User: The target is a 2Fe-2S iron-sulfur cluster binding domain-containing protein from Pseudomonadota: MPTIKYIEANGTEHEVEVAVGENLMQAALDNMINGILGDCGGACACATCHCYVDDAWTGKIPAADDVEKDLLDMAVDPQENSRLACQIIVSEDMDGLTLRLPESQF
The starting nanobody is: QVQLVESGGGLVQAGDSLRLSCAASGRTDSLTLMGWFRQAPGKERERVASILVREGATDYADSVKGRFTISRDNAKRTLYLQMNTLKPEDTAVYYCAAVNRYLDLYWGQGTQVTVSS

Here is the predicted structure of the unmutated complex.
Amino acid sequence: MPTIKYIEANGTEHEVEVAVGENLMQAALDNMINGILGDCGGACACATCHCYVDDAWTGKIPAADDVEKDLLDMAVDPQENSRLACQIIVSEDMDGLTLRLPESQF
Amino acid sequence: QVQLVESGGGLVQAGDSLRLSCAASGRTDSLTLMGWFRQAPGKERERVASILVREGATDYADSVKGRFTISRDNAKRTLYLQMNTLKPEDTAVYYCAAVNRYLDLYWGQGTQVTVSS
């Protein structure tokens, strides 16, 4: 299982093993990681799963599609390396993938 | 499908207040996030304020904090933007946006707000 690293805005680091096929929002919620909100009525969190992909990784994972890019406009403090964690599906080549979380989703 | 219709725009003077409304209709039960955006001529569209439909949590762009308030009347399925202490730089077309739990994004047609000095 790939190990994913989440860095909270305060610098707290979490390394979690995530099954291939699981999305990074659900993995954060299952591990009680602060900084990702997943509660859109039990469905995928829209712009509330906003994260920053470490620059070393932005070219190594599938890019955001046009719908995700539009949704990122609704996120708090979007940047060039912004992604929606619910849209990043873990694959075998993501061992060591590093995400930073914003200070708040809302 | 969800339809969003904005209203309440107009011409006002600096320092005035204005309240925008966005009536949502159609399959609104699955909406999770709503917000107000604005676009001035020659500028990129920017987020003004957002609200989580169930939780009621809000966020604001720095340029409007303390002056604008987003709110929602769940019974009327209407989103509001109360704009106080308006400035000429608030002049823009204001758009209502909504996202459902399937990540479908809906936009209104916009309402013009013009603030003169």
């Amino acid at each position: 299982m790939p190990t994913i690293k989440y860095i909270e805005a305060n610098g707290t680091e979490h390394e979690v093993e995530v099954a291939v096929g699981e999305n990074l929002m659900q993995a954060a919620l299952d591990n009680m990681i602060n900084g990702i909100l997943g509660d859109c009525g039990g469905a995928c969190a829209c712009a509330t799963c906003h994260c920053y992909v470490d620059d070393a990784w932005t070219g190594k994972i599938p890019a955001a599609d046009d719908v995700e890019k539009d949704l990122l406009d609704m996120a708090v403090d979007p940047q060039e390396n912004s992604r929606l964690a619910c849209q990043i599906i873990v694959s075998e080549d993501m061992d060591g993938l590093t995400l930073r979380l914003p200070e708040s989703q809302f | 499908q969800v339809q969003l219709v904005e209203s309440g725009g107009g011409l006002v003077q600096a320092g005035d207040s204005l309240r925008l409304s966005c009536a949502a209709s159609g399959r609104t039960d699955s909406l999770t996030l709503m917000g107000w955006f604005r676009q001035a001529p020659g500028k990129e569209r920017e987020r003004v304020a957002s609200i989580l439909v169930r939780e009621g949590a809000t966020d604001y762009a720095d340029s409007v904090k303390g002056r604008f308030t987003i709110s929602r009347d769940n019974a009327k399925r209407t989103l509001y933007l109360q704009m106080n202490t308006l400035k000429p730089e608030d002049t823009a077309v204001y758009y209502c946006a909504a996202v459902n739990r399937y990540l479908d994004l809906y936009w209104g047609q916009g309402t013009q707000v013009t603030v003169s000095s």
Where do they meet?

Reply: The site joins the target's cysteine-rich loop, Asp39 to Thr48, with a helical stretch from Val67 to Met74, plus neighbors such as Val76 and Phe106. All three nanobody CDRs and some framework residues touch it. Numbering is sequential along each chain, not by an antibody scheme. Every structure here is modeled, and every binding effect is a prediction rather than a measurement.

User: Substitutions are in the binder, and each candidate is compared with the parent sequence, the best so far. Determine whether binding rises after Thr58→Ala/Arg101→Glu/Leu103→Trp.

Reply: Yes, predicted binding rises, and this becomes the parent sequence. In CDR3, Leu103 rests on target Ala45, Cys46 and Leu71. Trp103 hydrogen-bonds to the Ala43 backbone and spreads across Cys44, Ala45, Val67, Glu68, Leu71, Leu84, Cys86 and Gln87. Binder Thr32 and Ser50 gain hydrogen bonds to the backbones of target Ala45 and Met74, while binder Val99 leaves Met74. Positions 58 and 101 only graze the target, so tryptophan is the likeliest contributor, though this candidate cannot separate the three.

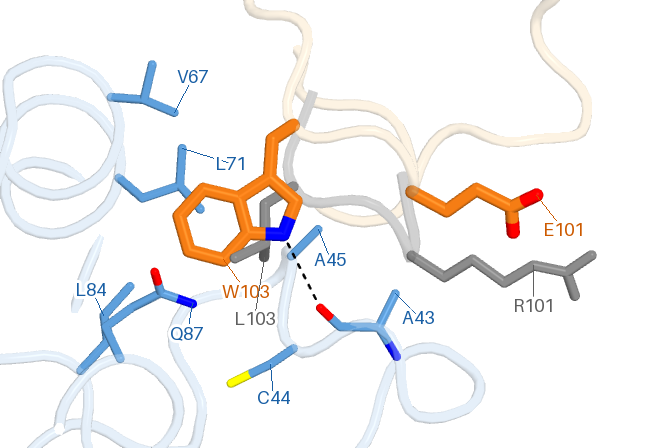
Leu103→Trp and Arg101→Glu near Ala43, Val67 and Leu71, with old side chains gray, new ones orange and target residues blue. Dashes in these pictures mark polar contacts in a single prediction; the description keeps to bonds found in a majority of the models.

User: Suppose Val99→Trp were present. Would this become a poorer binder?

Reply: Yes, a far poorer one by prediction. CDR3's Val99 sits against target Leu71, and with tryptophan no reliable pose emerges. The large ring probably lacks room beside the helix.

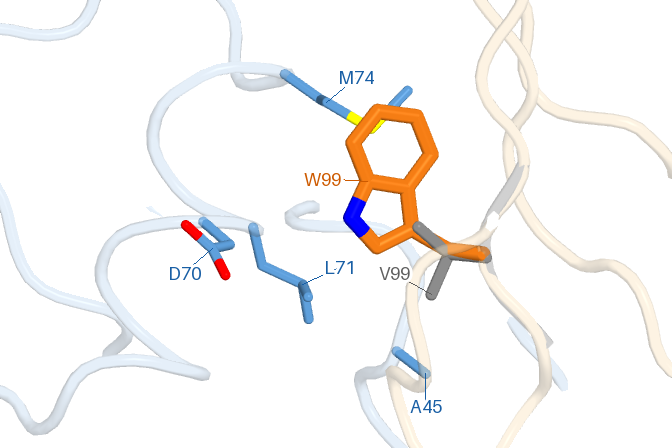
Val99→Trp laid onto the parent's pose, near target Leu71 and Met74.

User: Would Ser50→Leu make the binder better?

Reply: Probably not; it looks much worse, with no dependable modeled complex. Ser50 in CDR2 hydrogen-bonds to the target's Met74 backbone and touches Phe106. Leucine has no hydroxyl for that bond and may also crowd the spot.

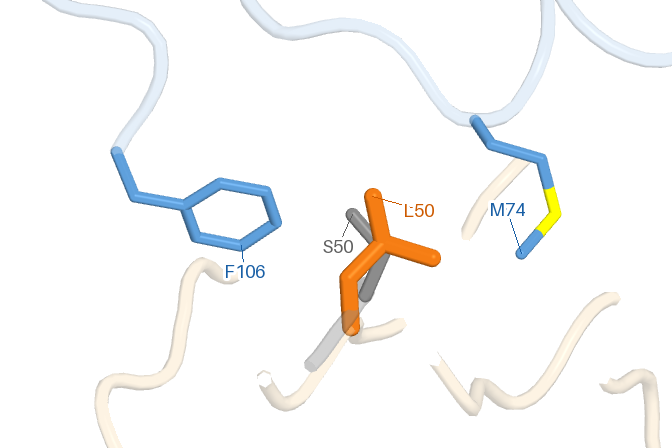
Ser50→Leu beside target Met74 and Phe106.

User: Would you expect Trp103→Val to help engage the target?

Reply: No, it should hinder engagement. Valine keeps only target Ala45 and Leu71, giving up the Ala43 hydrogen bond and the wider packing. Binder Thr32 also loses its bond to Ala45. A short side chain apparently cannot span the space between loop and helix.

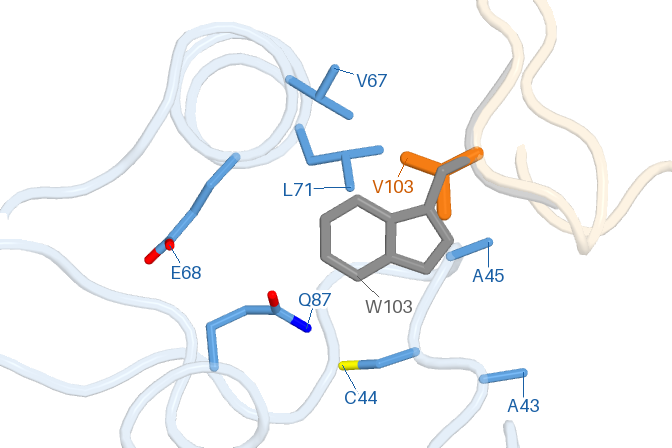
Trp103→Val among target Ala43, Ala45, Val67 and Leu71.

User: Any binding penalty from Leu105→Phe?

Reply: None; it's a predicted bonus, and the parent sequence now carries it. CDR3's Leu105 lies against target Asp70, whereas phenylalanine also reaches Leu71, and binder Ser50 adds packing on Met74. The broader ring plausibly covers more of the helix's nonpolar face.

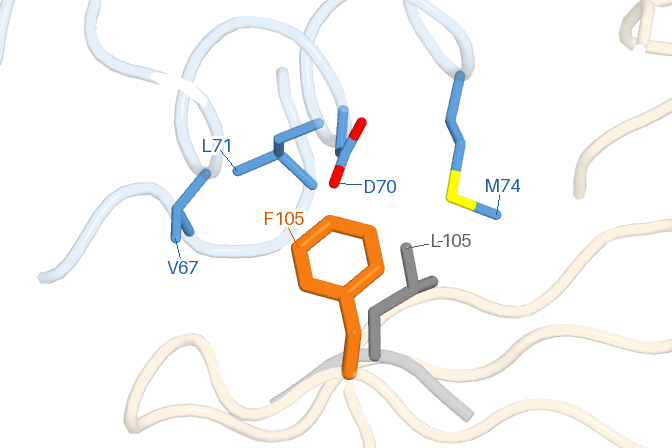
Leu105→Phe beside target Asp70 and Leu71.

User: Determine whether binding rises after Ser50→Gly.

Reply: No, predicted binding falls sharply, and the pose becomes uncertain. Glycine removes the side chain that contacts target Met74 and Phe106. Since larger and smaller replacements both fare badly, serine's hydroxyl and snug fit seem to matter.

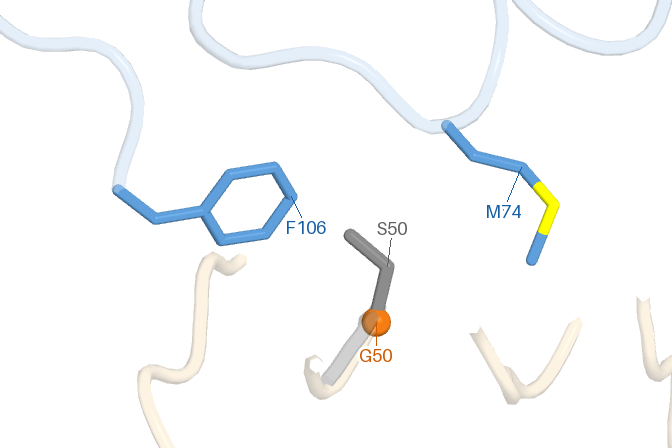
Ser50→Gly laid onto the parent's pose, near target Met74 and Phe106.

User: Suppose Trp103→Leu were present. Would binding be poorer?

Reply: Yes, it is predicted to be poorer. Leucine holds only target Ala45, losing the Ala43 hydrogen bond and the helix contacts, although binder Phe105 picks up Met74. This lone reversal supports tryptophan's part in the first gain.

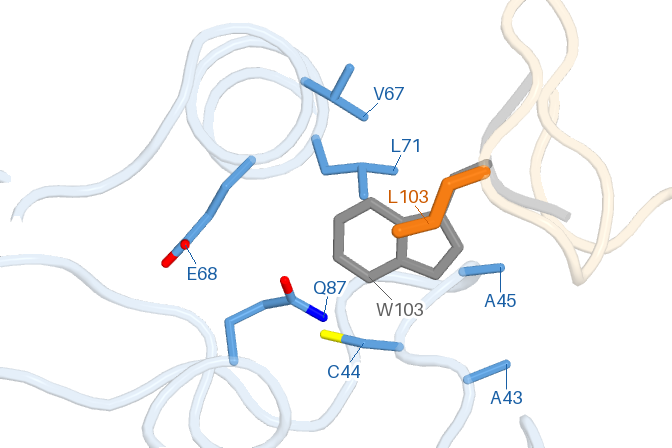
Trp103→Leu among target Ala43, Ala45, Val67 and Leu71.

User: Would Ser50→Leu make the binder better now that Phe105 is present?

Reply: Probably not; again it looks much worse, with no convincing modeled pose. The added ring apparently cannot make up for losing serine's hydrogen bond and fit against target Met74.

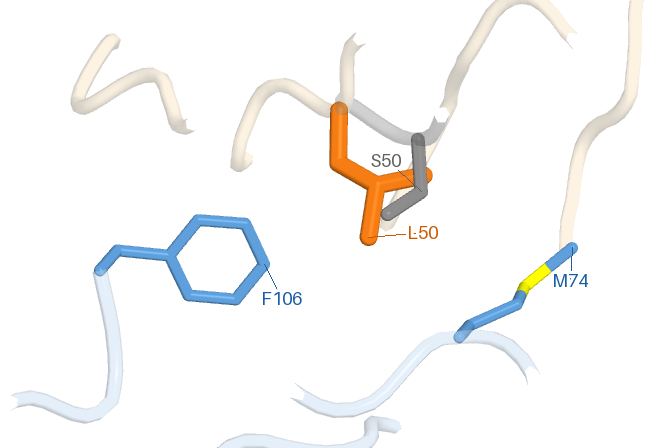
Ser50→Leu next to target Met74 and Phe106.

User: Would you expect Trp103→Asn to help engagement?

Reply: No, it should hinder it severely. Asparagine touches target Ala45 and hydrogen-bonds to its backbone, but tryptophan's other contacts vanish, as does binder Thr32's bond to Ala45. A small polar group seems a poor substitute for broad packing.

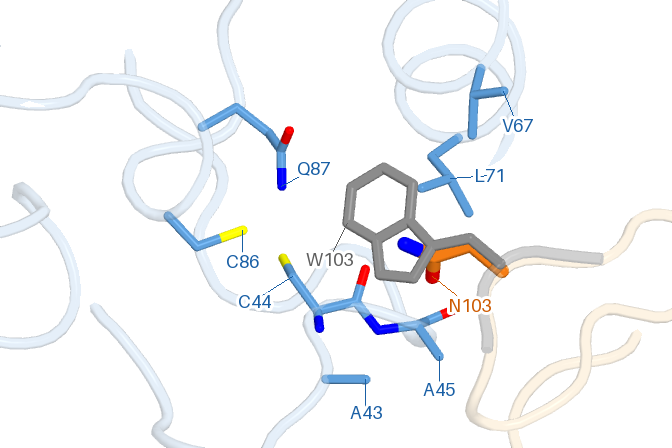
Trp103→Asn near target Ala43, Ala45 and Leu71.

User: Any binding penalty from Thr32→Val/Asp104→Glu/Phe105→Leu?

Reply: Yes, a predicted penalty. In CDR1, Val32 keeps target Cys40 and packs against Ala45 and Cys46, but lacks threonine's hydrogen bond. Position 104 makes no lasting contact either way. Leu105 gives up target Leu71, and binder Ser50 loses its Met74 packing. Undoing the earlier gain at 105 could explain the drop, so valine's own effect is unclear.

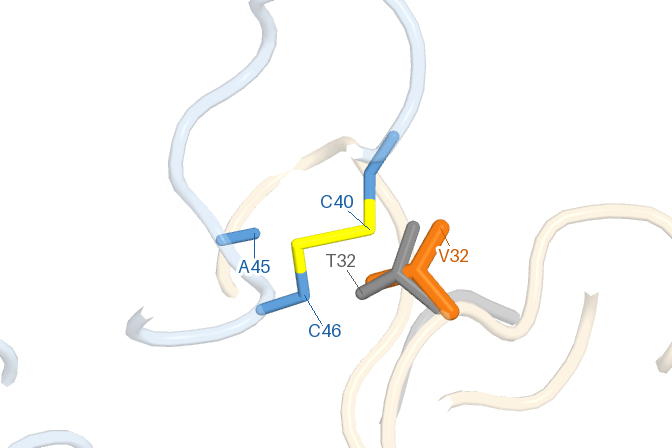
Thr32→Val beside target Cys40, Ala45 and Cys46.

User: Determine whether binding rises after Leu33→Tyr/Arg54→Lys/Ala57→Pro.

Reply: No, predicted binding drops steeply, leaving no trustworthy pose. In the parent sequence, CDR1's Leu33 lies against target Cys46 and Met74, while in CDR2, Arg54 brushes Cys40 and Ala57 touches Phe106. Tyrosine might crowd the interface, or proline might distort CDR2; this candidate cannot say which.

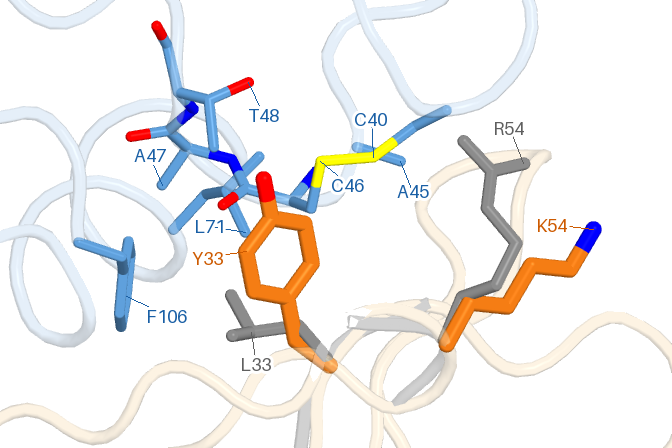
Leu33→Tyr and Arg54→Lys laid onto the parent's pose, near target Cys40, Cys46 and Phe106.

User: Suppose Gly35→Ser/Glu55→Asp/Asp59→Asn were present. Would this be a poorer binder?

Reply: Yes, a poorer one in the predictions. Ser35 packs against target Met74, which glycine scarcely reaches. Asp55 avoids glutamate's closeness to the like-charged target Asp39, and Asn59 retains Val76 and Phe106. Binder Phe105 gains Met74, but Ser50 loses its packing there and Ala57 leaves Phe106. These mixed shifts don't clearly explain the decline.

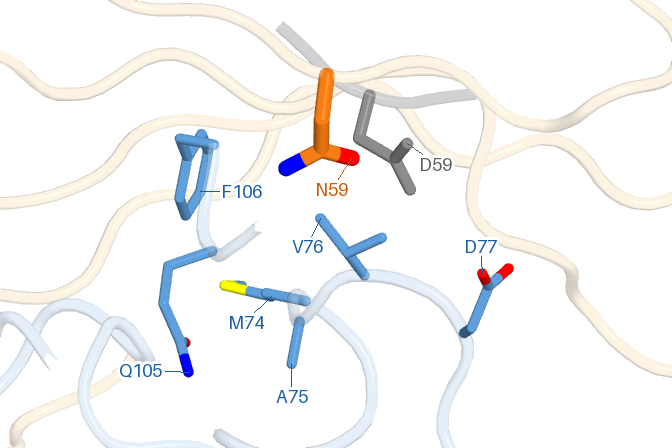
Asp59→Asn beside target Val76 and Phe106.

User: Would Leu33→Asp make the binder better?

Reply: Probably not; it looks far worse, and the modeled binder finds no settled position. Leucine suits the nonpolar surface of target Cys46 and Met74, where burying a carboxylate is likely costly.

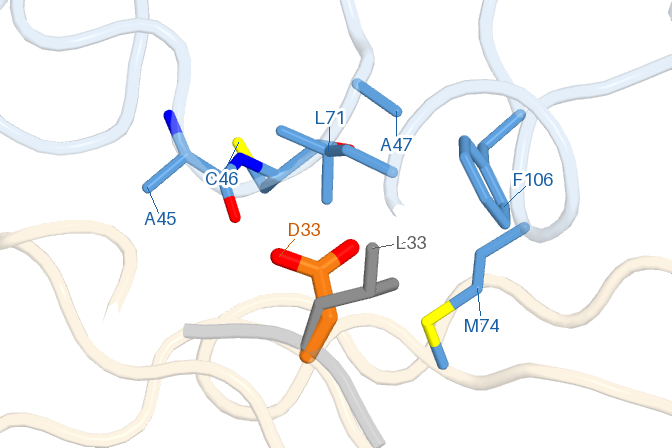
Leu33→Asp laid onto the parent's pose, near target Cys46 and Met74.

User: Would you expect Ala97→Val to help engagement?

Reply: Yes, it should help, and it joins the parent sequence. Ala97, at the base of CDR3, hardly reaches target Met74, whereas valine packs against it. Binder Ser50 gives up its Met74 packing but keeps the hydrogen bond. The extra methyl groups probably fill a small gap.

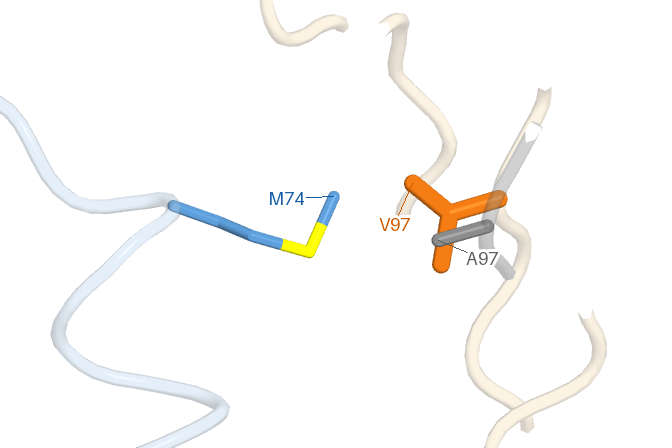
Ala97→Val beside target Met74.

User: Any binding penalty from Phe105→Asn?

Reply: Yes, a large predicted penalty, with no credible pose. Asparagine replaces the ring covering target Asp70 and Leu71 with a short polar group. Phenylalanine outdoes leucine, and asparagine fares badly, suggesting that nonpolar area matters here.

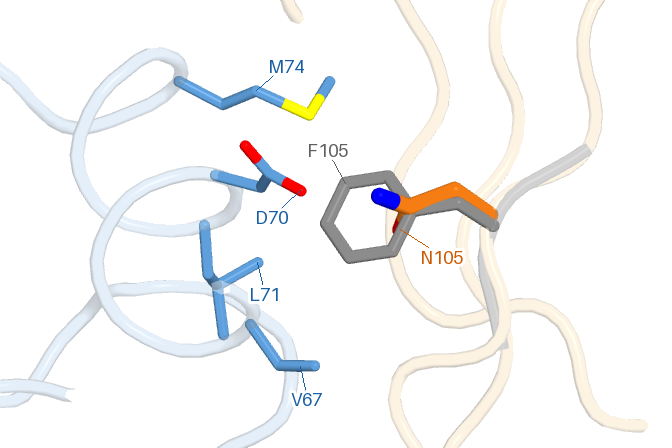
Phe105→Asn laid onto the parent's pose, near target Asp70 and Leu71.

User: Determine whether binding rises after Thr32→Trp/Leu52→Tyr/Val99→Met.

Reply: No, computed binding falls a long way, and no clear pose remains. Thr32 touches target Cys40 and bonds to Ala45, CDR2's Leu52 nestles against Cys46, Thr48 and Phe106, and Val99 meets Leu71. Each replacement is larger, so crowding is plausible, but none can be singled out.

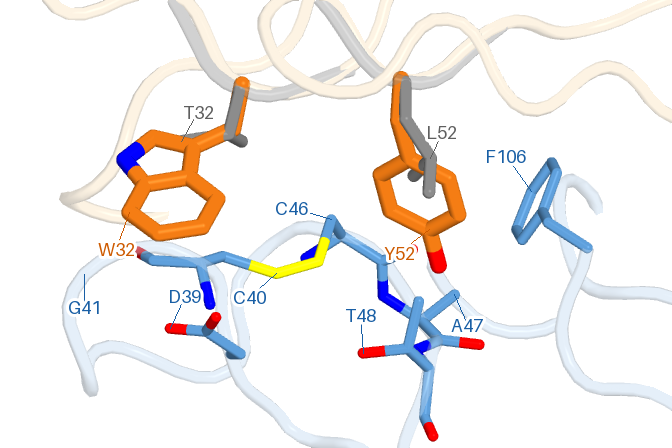
Leu52→Tyr and Thr32→Trp laid onto the parent's pose, near target Cys40, Cys46, Thr48 and Phe106.

User: Suppose Gly35→Phe were present. Would binding be poorer?

Reply: Yes, far poorer by prediction, without a reliable complex. Gly35, at the end of CDR1, only skims target Met74, but other binder side chains already surround that methionine, probably leaving no space for a ring.

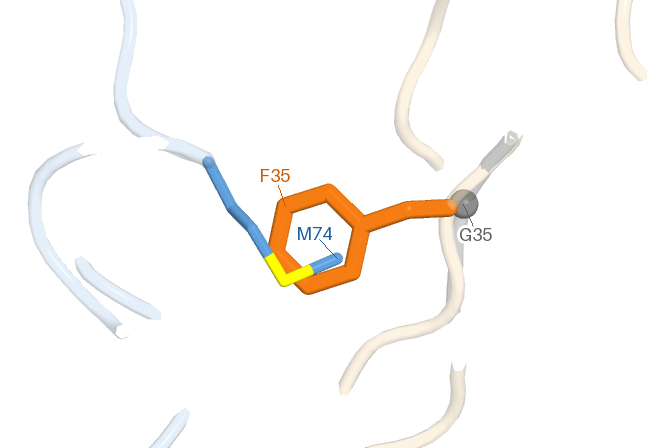
Gly35→Phe laid onto the parent's pose, near target Met74.

User: Would Ser50→Gly/Arg54→Ser/Asp59→Phe make the binder better?

Reply: Probably not; it looks much worse, and the modeled placement is uncertain. Ser50's bond to target Met74 is removed, along with Arg54, which grazes Asp39 and Gly41, and Asp59, which rests on Val76 and Phe106. Ser50→Gly is very damaging alone, so this says little about the other two.

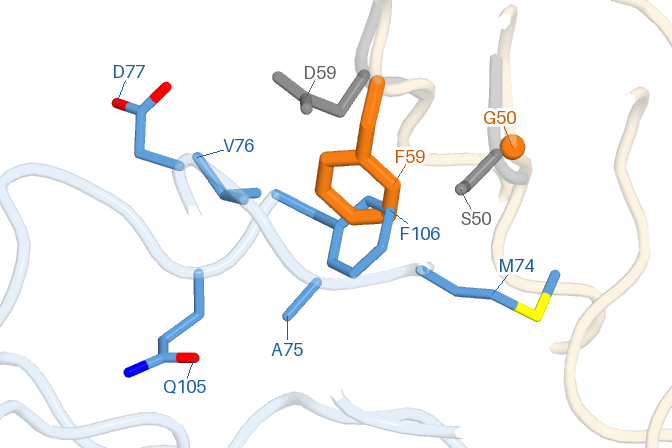
Asp59→Phe and Ser50→Gly laid onto the parent's pose, near target Met74, Val76 and Phe106.

User: Would you expect Leu33→Tyr alone to help engagement?

Reply: No, it should hinder it greatly, and no dependable pose appears. Tyrosine is probably too bulky or too polar for leucine's place against target Cys46 and Met74. It could by itself account for the earlier drop with Lys54 and Pro57.

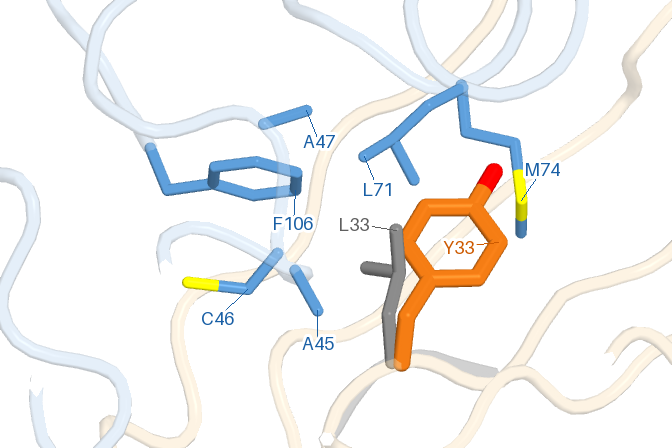
Leu33→Tyr laid onto the parent's pose, near target Cys46 and Met74.

User: Which design is best overall?

Reply: The one carrying Thr58→Ala/Ala97→Val/Arg101→Glu/Leu103→Trp/Leu105→Phe. It is predicted to bind far better than the start, with moderate confidence in its interface.
Its sequence is: QVQLVESGGGLVQAGDSLRLSCAASGRTDSLTLMGWFRQAPGKERERVASILVREGAADYADSVKGRFTISRDNAKRTLYLQMNTLKPEDTAVYYCVAVNEYWDFYWGQGTQVTVSS

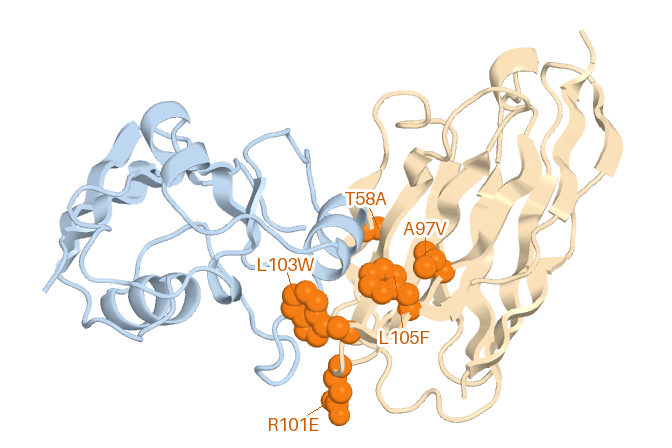
The final complex, with the target pale blue, the binder pale orange and side chains that differ from the start as orange spheres.

User: What does this target want from a binder?

Reply: The predictions favor aromatic bulk at two CDR3 positions: Trp103, bridging the target's loop and helix with a hydrogen bond to Ala43, and Phe105, covering Asp70 and Leu71. Around target Met74, they favor a close fit from nonpolar Leu33 and Val97 and the small hydroxyl of Ser50. Binder Thr32, Leu52 and Val99 supply further contacts, though their preferences are less well defined, and Ala58 and Glu101 have no demonstrated benefit of their own.

The predictions argue against smaller or polar replacements at 103 and 105, charge at 33, aromatic rings at 33, 35 or 99, and trading Ser50 for leucine or glycine.